Mutating a nanobody against Rhodobacterales dihydrodipicolinate reductase

The target is dihydrodipicolinate reductase from Rhodobacterales: MSRLFKTLSLSAAVFGLLATSALAEGFQRVEDEANFVKLVKDRDLKRFGIRLQVSDSGQIVGRAFGQDVTGKWDWQNGFFCRDLYLSGKALDPDNCQLVEVRGNTVRFTSDMGRGDSAALRIE

The starting nanobody, numbered sequentially rather than by an antibody scheme: EVQLVESGGGLVKPGGSLRLSCAASGFTFSDYLMAWFRQAPGKEREFVSAIYPDGSTYYADSVKGRFTISRDNAKNSLYLQMNSLRAEDTAVYYCAAFDPERIDSDNDYWGQGTLVTVSS

Predicted structure:
């Protein structure tokens, strides 16, 4: 047990360093609503089978896997908070997401950065 | 471990037909949105067709009326019947699985692809 705990402790220290290594991926947090809008306005956000537009008026529109996407968003305390609908069915409503950018890639992470992520290409 | 394994690709003449299969394992197949994508040389991977857990089907405009997606949940299998094939259908075809409640998430699964060549 003590040998496994010593190894696990070293691994736990490496896990802490791995968290800092995630920051070395070049993603930068988008904390300001004006900067977010500048990034996405009048552009497509794309992922396999998904194409979305996020307007400065608080609307989300697009298509996913052959179905219409609609939604609303607002910026709350440095997070992108949105309601999203696929053919009128709500998907994970009232989710507030951490927004990060790297080049032409925007990454949204659910539950204020604690949940699942999706990376979309800005075109 | 999630696995999606495509089969049924090959060489076919214009106007011909092929049926692609995808064998799935490692997840609850009946709960997932299943889809076909394709990638032609030098092009981005594009949506072909999707089938939802409730059986609803959707197609890219370029394949409507020619391709039919289906699934067999008892066999954990996804199919694509491709009829009236054209040269522009030449591509590697990929099977993919998506959580229909989190389509804006990177939790998708992909197969390695099967090559379809439509040529004289």
């Amino acid at each position: 047990m003590s040998r496994l705990f010593k190894t696990l402790s070293l691994s736990a220290a490496v896990f802490g360093l791995l968290a800092t290594s995630a920051l070395a991926e070049g993603f930068q947090r988008v904390e300001d609503e004006a900067n977010f809008v500048k990034l996405v306005k009048d552009r497509d956000l794309k992922r396999f089978g998904i194409r979305l537009q996020v307007s400065d008026s608080g609307q989300i529109v697009g298509r996913a896997f052959g179905q219409d996407v609609t939604g609303k968003w607002d910026w709350q305390n440095g997070f992108f908070c949105r309601d999203l609908y696929l053919s009128g069915k709500a998907l994970d409503p009232d989710n507030c997401q951490l927004v990060e950018v790297r080049g032409n890639t925007v990454r949204f992470t659910s539950d204020m950065g604690r949940g699942d992520s999706a990376a979309l290409r800005i075109e | 471990e999630v696995q999606l394994v495509e089969s049924g690709g090959g060489l076919v003449k214009p106007g011909g037909s092929l049926r692609l299969s995808c064998a799935a394992s490692g997840f609850t197949f009946s709960d997932y949105l299943m889809a076909w994508f394709r990638q032609a040389p030098g092009k981005e991977r594009e949506f072909v067709s999707a089938i939802y857990p409730d059986g609803s089907t959707y197609y890219a405009d370029s394949v409507k009326g020619r391709f039919t997606i289906s699934r067999d949940n008892a066999k954990n299998s996804l199919y694509l019947q491709m009829n009236s094939l054209r040269a522009e259908d030449t591509a590697v075809y990929y099977c993919a699985a998506f959580d229909p409640e989190r389509i804006d998430s990177d939790n998708d699964y992909w197969g390695q692809g099967t090559l379809v060549t439509v040529s004289s």

All structures and binding outcomes here come from prediction, not measurement.

Trial 1 mutates the binder's Tyr52 to Gln in CDR2, and computed binding goes up. The tyrosine hydrogen-bonds to target Gln67 and rests against both it and Leu86. Glutamine keeps only the hydrogen bond, and binder Ser105 loses a backbone hydrogen bond to target Arg47. The ring appears dispensable, though the contacts do not explain the gain. Gln52 is carried forward.

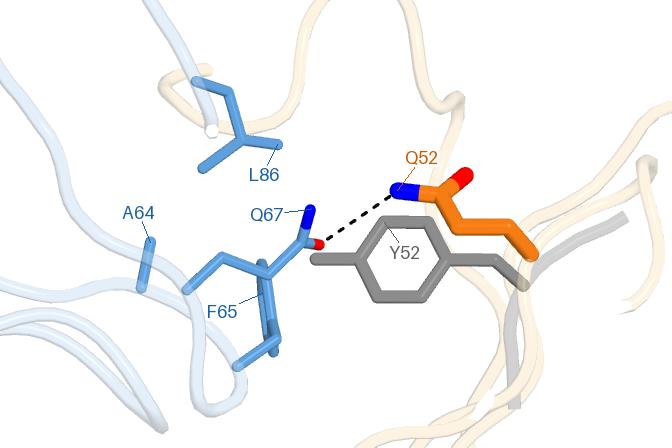
Tyr52 to Gln, with the old side chain in gray, the new one in orange, and target Ala64, Phe65, Gln67 and Leu86 in blue. Each close-up shows one of several predicted models, with close polar atoms joined by dashes; the text counts only contacts that most of the models share.

Trial 2 changes Ser105 to Pro in CDR3 and ranks far lower than the best design so far. Serine grazes target Arg47 and the stretch from Asp116 to Ala118. With proline the binder sits in a different pose, and this residue only brushes target Ala119. Proline restricts the backbone and has no amide hydrogen, so it may disfavor the loop shape that fits here. Serine stays.

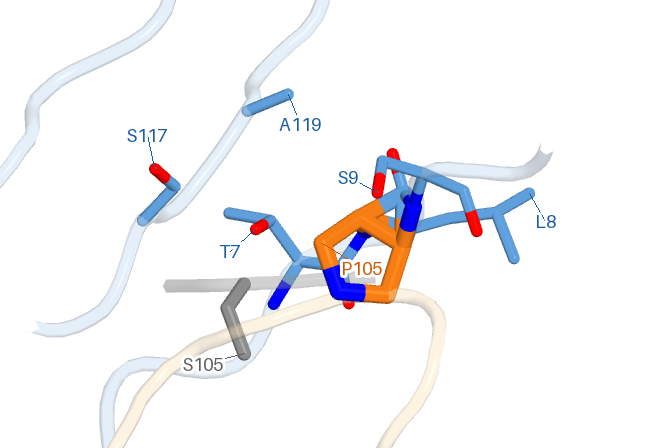
Ser105 to Pro, with the old binder laid onto the new pose, showing target Thr7, Leu8, Ser9, Ser117 and Ala119.

With Asn107 to Ala in CDR3, trial 3 comes out far behind in the prediction. Asparagine hydrogen-bonds to target Asp116, whereas alanine finds no lasting partner. Farther away, binder Leu33 loses target Phe65 and binder Phe37 loses target Gly49. That spread suggests the asparagine helps seat the whole binding face, and it is retained.

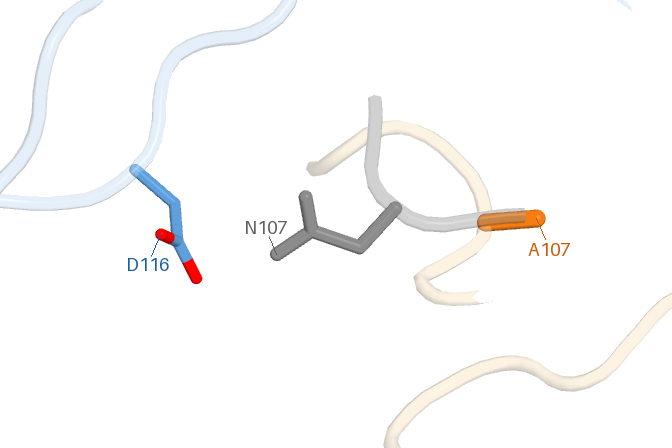
Asn107 to Ala, shown with target Asp116.

In trial 4, the binder's Ser105 to Tyr sends computed binding up. Where serine only skims the surface, tyrosine hydrogen-bonds to target Arg82, Asp92 and Gln97 and lies against Asp92, Ser110, Asp116 and Ser117. The backbone bond to target Arg47 returns, and binder Glu101 gains a backbone-to-backbone hydrogen bond with target Asp92. Tyrosine probably suits this polar patch because its ring covers the surface while carrying a hydroxyl to partners serine cannot reach. The best design so far now has Gln52 and Tyr105.

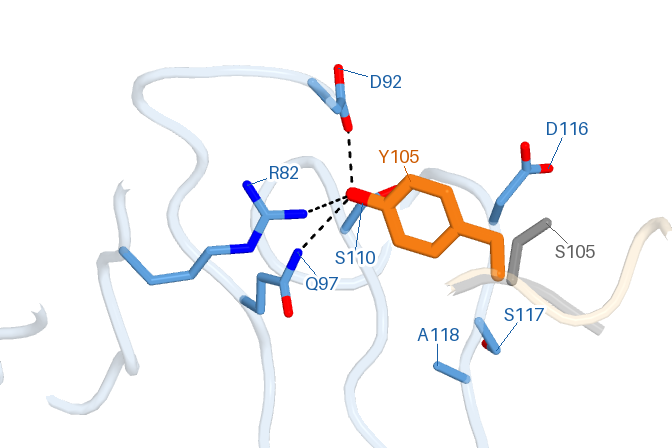
Ser105 to Tyr among target Arg82, Asp92, Gln97, Ser110, Asp116 and Ser117.

Trial 5, Phe98 to Arg in CDR3, ranks lower. Both side chains touch target Phe65, but arginine brings a positive charge close to target Arg47. Binder Ala35 and Ala50 gain contact with target Phe65, while the losses include the backbone bond from binder Tyr105 to target Arg47. Charge repulsion at an otherwise aromatic contact is a likely cause, and the mutation is dropped.

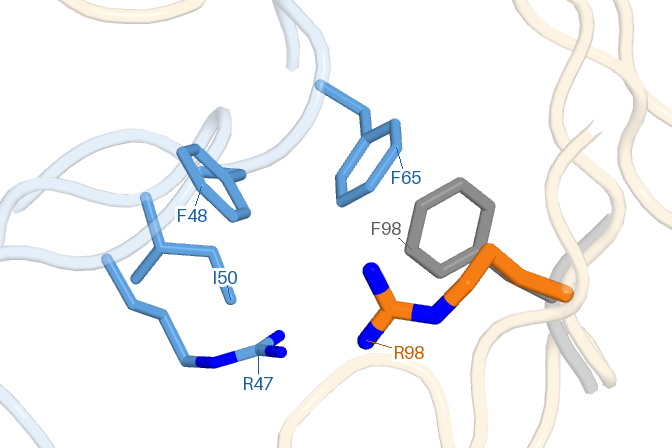
Phe98 to Arg, with target Arg47, Phe48, Ile50 and Phe65.

Trial 6 takes the binder's Tyr105 to His, and computed binding goes down. Histidine hydrogen-bonds to target Ser110 and still touches Asp116, but the bonds to Arg82, Asp92 and Gln97 disappear. Binder Asp106 also loses its bond to the backbone of target Ala119. A shorter polar ring seems unable to span the patch, so Tyr105 stays.

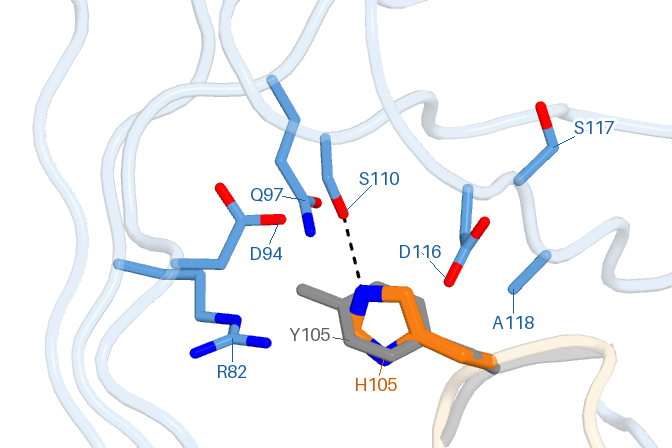
Tyr105 to His, with target Arg82, Gln97, Ser110 and Asp116.

Leu33 to Phe in CDR1 puts trial 7 far behind in the prediction. Either residue contacts target Phe65, but with phenylalanine, binder Gln52 loses its hydrogen bond to target Gln67, and binder Glu101 and Arg102 lose their links to target Asp92. The larger ring may crowd the space around target Phe65 and displace its neighbors. Leucine is kept.

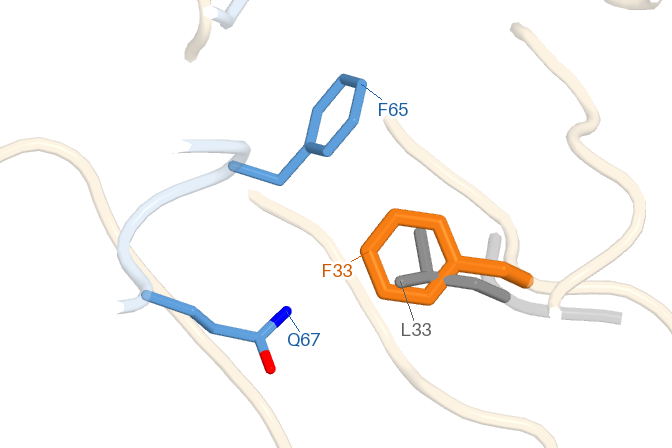
Leu33 to Phe beside target Phe65 and Gln67.

Trial 8 mutates Arg102 to Leu in CDR3, and the design ranks lower. Arginine forms salt bridges with target Asp92 and Asp116, while leucine hardly reaches Asp116. The backbone bond from binder Glu101 to target Asp92 goes too. This acidic patch presumably prefers a long, positive side chain to a hydrocarbon, and Arg102 remains.

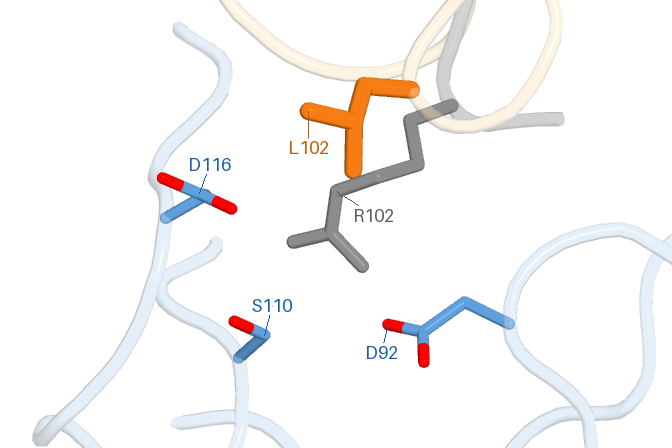
Arg102 to Leu, with target Asp92, Ser110 and Asp116.

For trial 9, Ile103 to Phe in CDR3, computed binding falls. Isoleucine nestles against target Phe65, Leu86 and Leu91. Phenylalanine keeps these and adds target Ile50 and Ala64, so the contacts alone do not explain the result. The ring may fit this hydrophobic spot less comfortably despite touching more of it. Isoleucine stays.

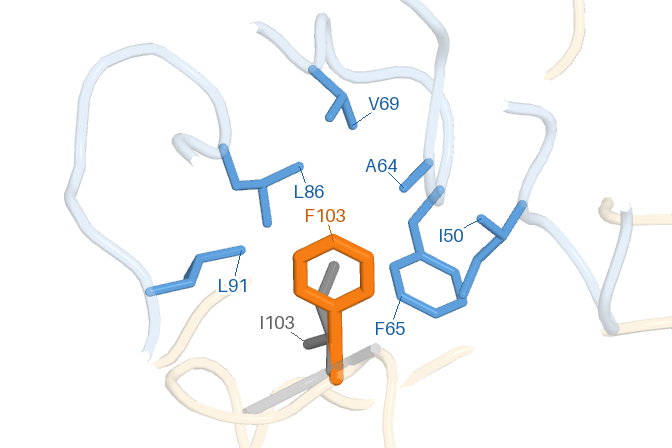
Ile103 to Phe among target Ile50, Ala64, Phe65, Leu86 and Leu91.

Trial 10 changes Asp104 to His in CDR3 and comes out behind in the prediction. Aspartate makes a salt bridge with target Arg82 and touches Leu84, whereas histidine lies against Leu84 and Leu91 without the bridge. Binder Leu33 also loses target Phe65, and binder Glu101 and Arg102 let go of target Asp92. The rigid polar ring may shift the loop, and it is not kept.

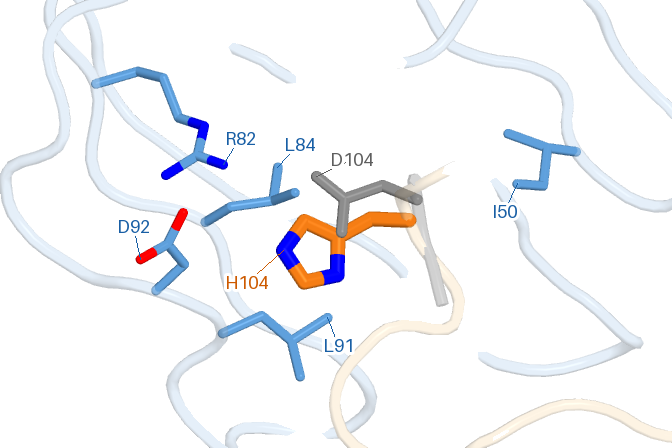
Asp104 to His, with target Arg82, Leu84, Leu91 and Asp92.

At the same position, trial 11 makes Asp104 to Leu and ranks about level with the best design so far. The bridge to target Arg82 is again absent, but leucine meets the target's hydrophobic Ile50 and Leu91. Nonpolar contact plausibly compensates, which suggests that the missing bridge is not the whole story for histidine. With no gain, Asp104 stays.

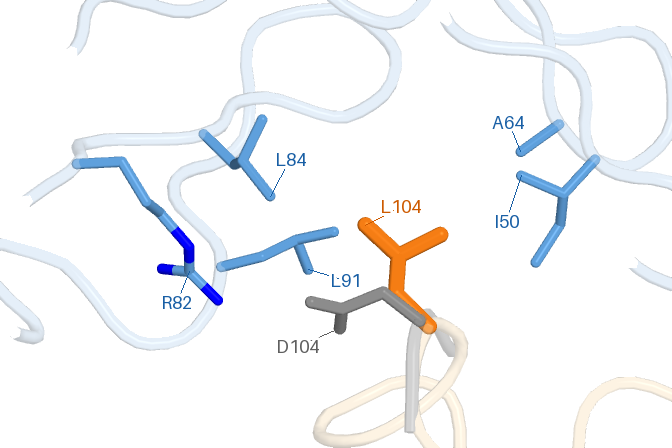
Asp104 to Leu, with target Ile50, Arg82, Leu84 and Leu91.

In trial 12, Asp106 to Tyr in CDR3 brings computed binding down. Tyrosine preserves the hydrogen bonds to the backbone of target Ser117 and Ala119, but trades the salt bridge with Arg47 for simple contact. Binder Glu101 and Arg102 lose target Asp92, and binder Ile103 loses target Leu91. Making room for the ring may disturb the rest of the loop, and the mutation is set aside.

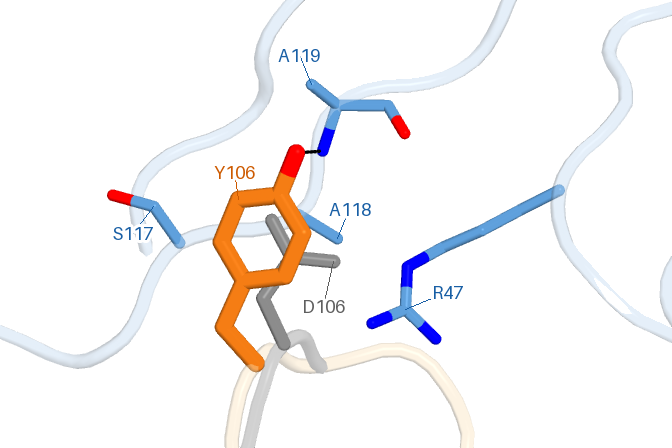
Asp106 to Tyr beside target Arg47, Ser117, Ala118 and Ala119.

Trial 13, Tyr58 to Asp in CDR2, ranks lower. Tyrosine covers target Gly66 and Gln67 and hydrogen-bonds to the latter. Aspartate touches target Phe65 and Gly66 but loses Gln67. Contacts also shift in CDR3, where Glu101 leaves target Asp92 for a salt bridge with Lys89. A short, charged group is probably a poor substitute for a flat ring over this uncharged turn, so Tyr58 stays.

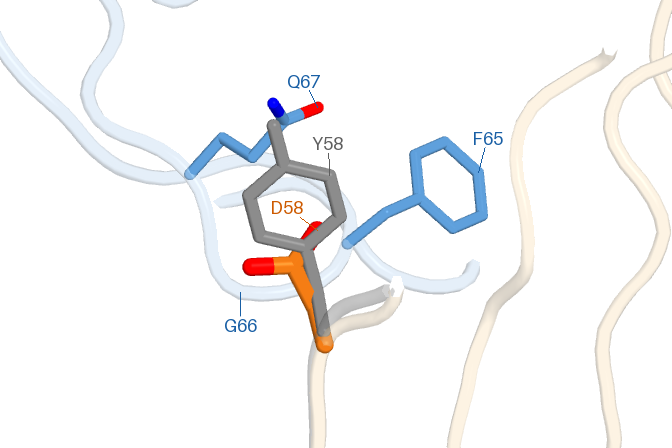
Tyr58 to Asp, with target Phe65, Gly66 and Gln67.

Trial 14 mutates the binder's Asp106 to Asn, leaving computed binding essentially unchanged. Asparagine gives up the salt bridge with target Arg47 but still touches it, and the bonds to the backbone of target Ser117 and Ala119 survive. Taken with the tyrosine result, this suggests that compact size matters more here than charge. The best design so far keeps Asp106.

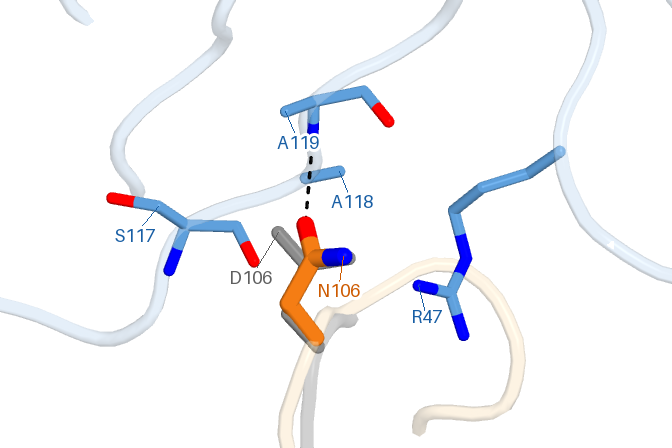
Asp106 to Asn beside target Arg47, Ser117, Ala118 and Ala119.

With Pro100 to Tyr in CDR3, trial 15 comes out ahead in the prediction. Proline makes only glancing contact with target Leu91, while tyrosine lies against target Lys89. Binder Asp104 gains contact with target Leu91, though it also nears the like-charged Asp92. Binder Tyr58 loses its hydrogen bond to target Gln67, and binder Glu101 and Arg102 lose their links to target Asp92, so these appear expendable. The benefit may come from a ring against the lysine's long side chain, from releasing proline's backbone constraint, or both. Tyr100 joins Gln52 and Tyr105.

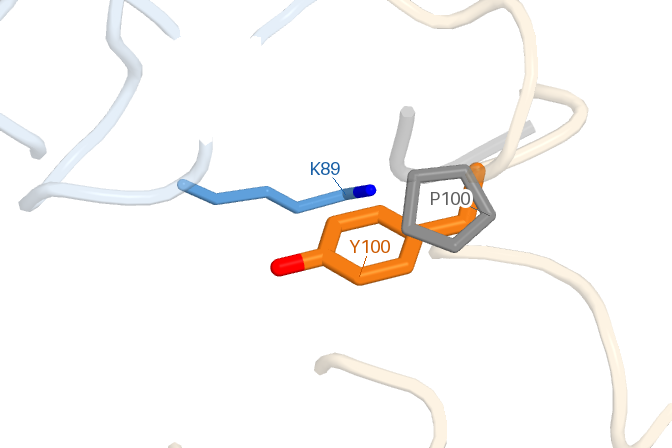
Pro100 to Tyr, shown with target Lys89.

Trial 16 changes Asp108 to Trp in CDR3, and computed binding drops sharply. Aspartate forms a salt bridge with target Arg47. The tryptophan variant cannot be placed reliably on the target, so there are no new contacts to interpret. Lost charge pairing and added bulk could each contribute. Asp108 is retained.

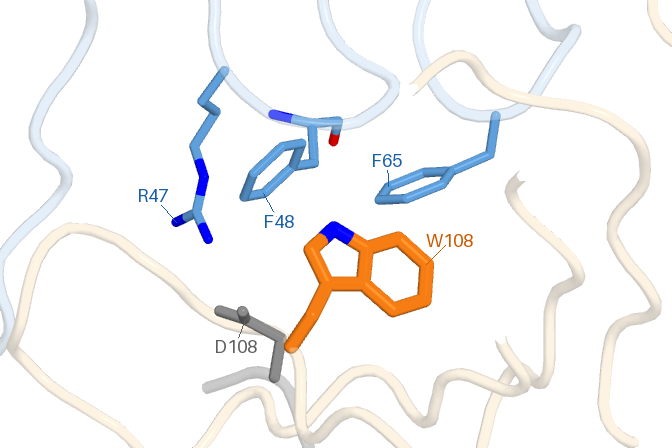
Asp108 to Trp, with the variant laid onto the earlier design's pose, showing target Arg47, Phe48 and Phe65.

Trial 17 repeats the binder's Tyr58 to Asp, now with Tyr100 present, and again ranks lower. Tyrosine rests on target Gly66 and Gln67, while aspartate reaches only Gly66. This time Tyr58 has no hydrogen bond to lose, which strengthens the inference that the ring's coverage is what counts. It stays.

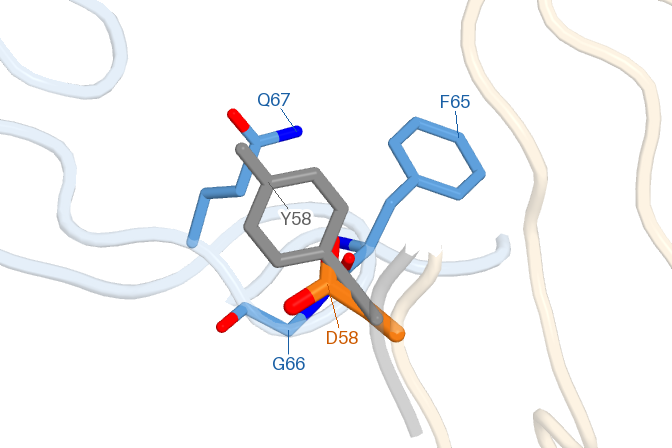
Tyr58 to Asp in the Tyr100 design, with target Phe65, Gly66 and Gln67.

In trial 18, the binder's Asp106 to Trp comes out far behind in the prediction. Aspartate's contacts with target Arg47 and Ser117 through Ala119 vanish, and tryptophan settles against target Ile50 and Phe65 instead. Even the salt bridge from framework Glu44 to target Arg121 is lost. The large ring apparently cannot fit along the target strand and rearranges the interface, so it is discarded.

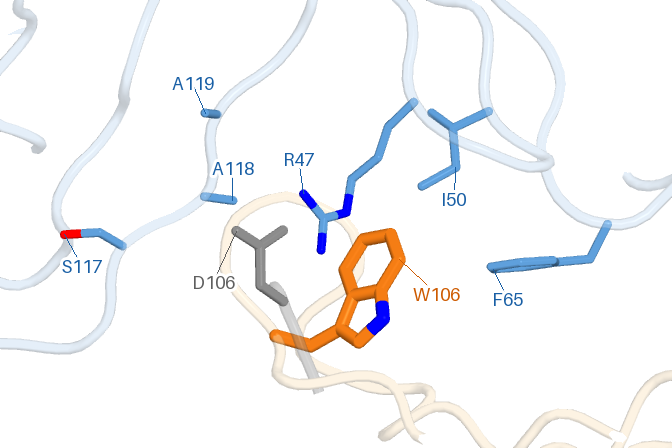
Asp106 to Trp, with target Arg47, Ile50, Phe65 and Ser117 through Ala119.

The best design overall is the one from trial 15, combining Tyr52 to Gln, Pro100 to Tyr and Ser105 to Tyr. It ranks far higher than the start, and its interface is predicted with confidence.

Its sequence: EVQLVESGGGLVKPGGSLRLSCAASGFTFSDYLMAWFRQAPGKEREFVSAIQPDGSTYYADSVKGRFTISRDNAKNSLYLQMNSLRAEDTAVYYCAAFDYERIDYDNDYWGQGTLVTVSS

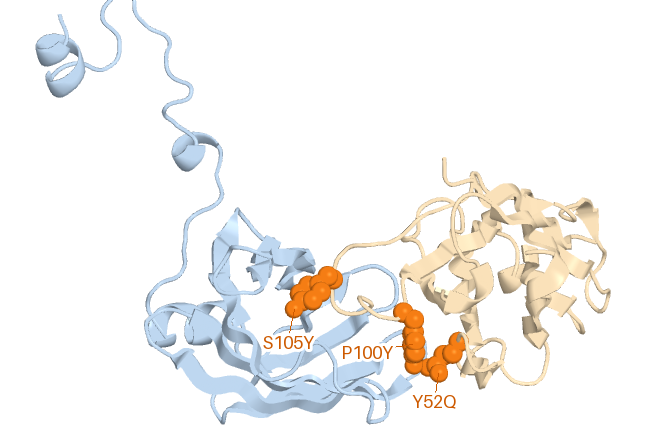
The whole final complex, with the target in pale blue, the binder in pale orange, and the side chains of binder Gln52, Tyr100 and Tyr105 as orange spheres.

The predictions favor a binder that surrounds target Phe48 and Phe65 with well-fitted, largely nonpolar surface. Binder Phe37, Arg45 and Trp110 meet the former, and binder Leu33, Phe37, Phe47, Phe98 and Ile103 meet the latter. Nearby, they favor glutamine at binder position 52 to hydrogen-bond with target Gln67, and a ring at 58 over target Gly66 and Gln67.

In CDR3, they favor tyrosine at 100 against target Lys89 and tyrosine at 105 reaching target Arg82, Asp92 and Gln97. Binder Arg102 and Asn107 supply a positive charge and a hydrogen bond to target Asp116, and binder Asp108 pairs with target Arg47. Binder position 106 does best with a compact aspartate or asparagine bonded to the target backbone, while 104 accepts aspartate or leucine.

On the binder, the predictions argue against extra aromatic bulk at 33, 103, 106 and 108, proline at 105, histidine at 104 or 105, arginine at 98, aspartate at 58, and removing the polar groups at 102 or 107. In these trials, added rings improve computed binding only where the original residue scarcely reaches the target.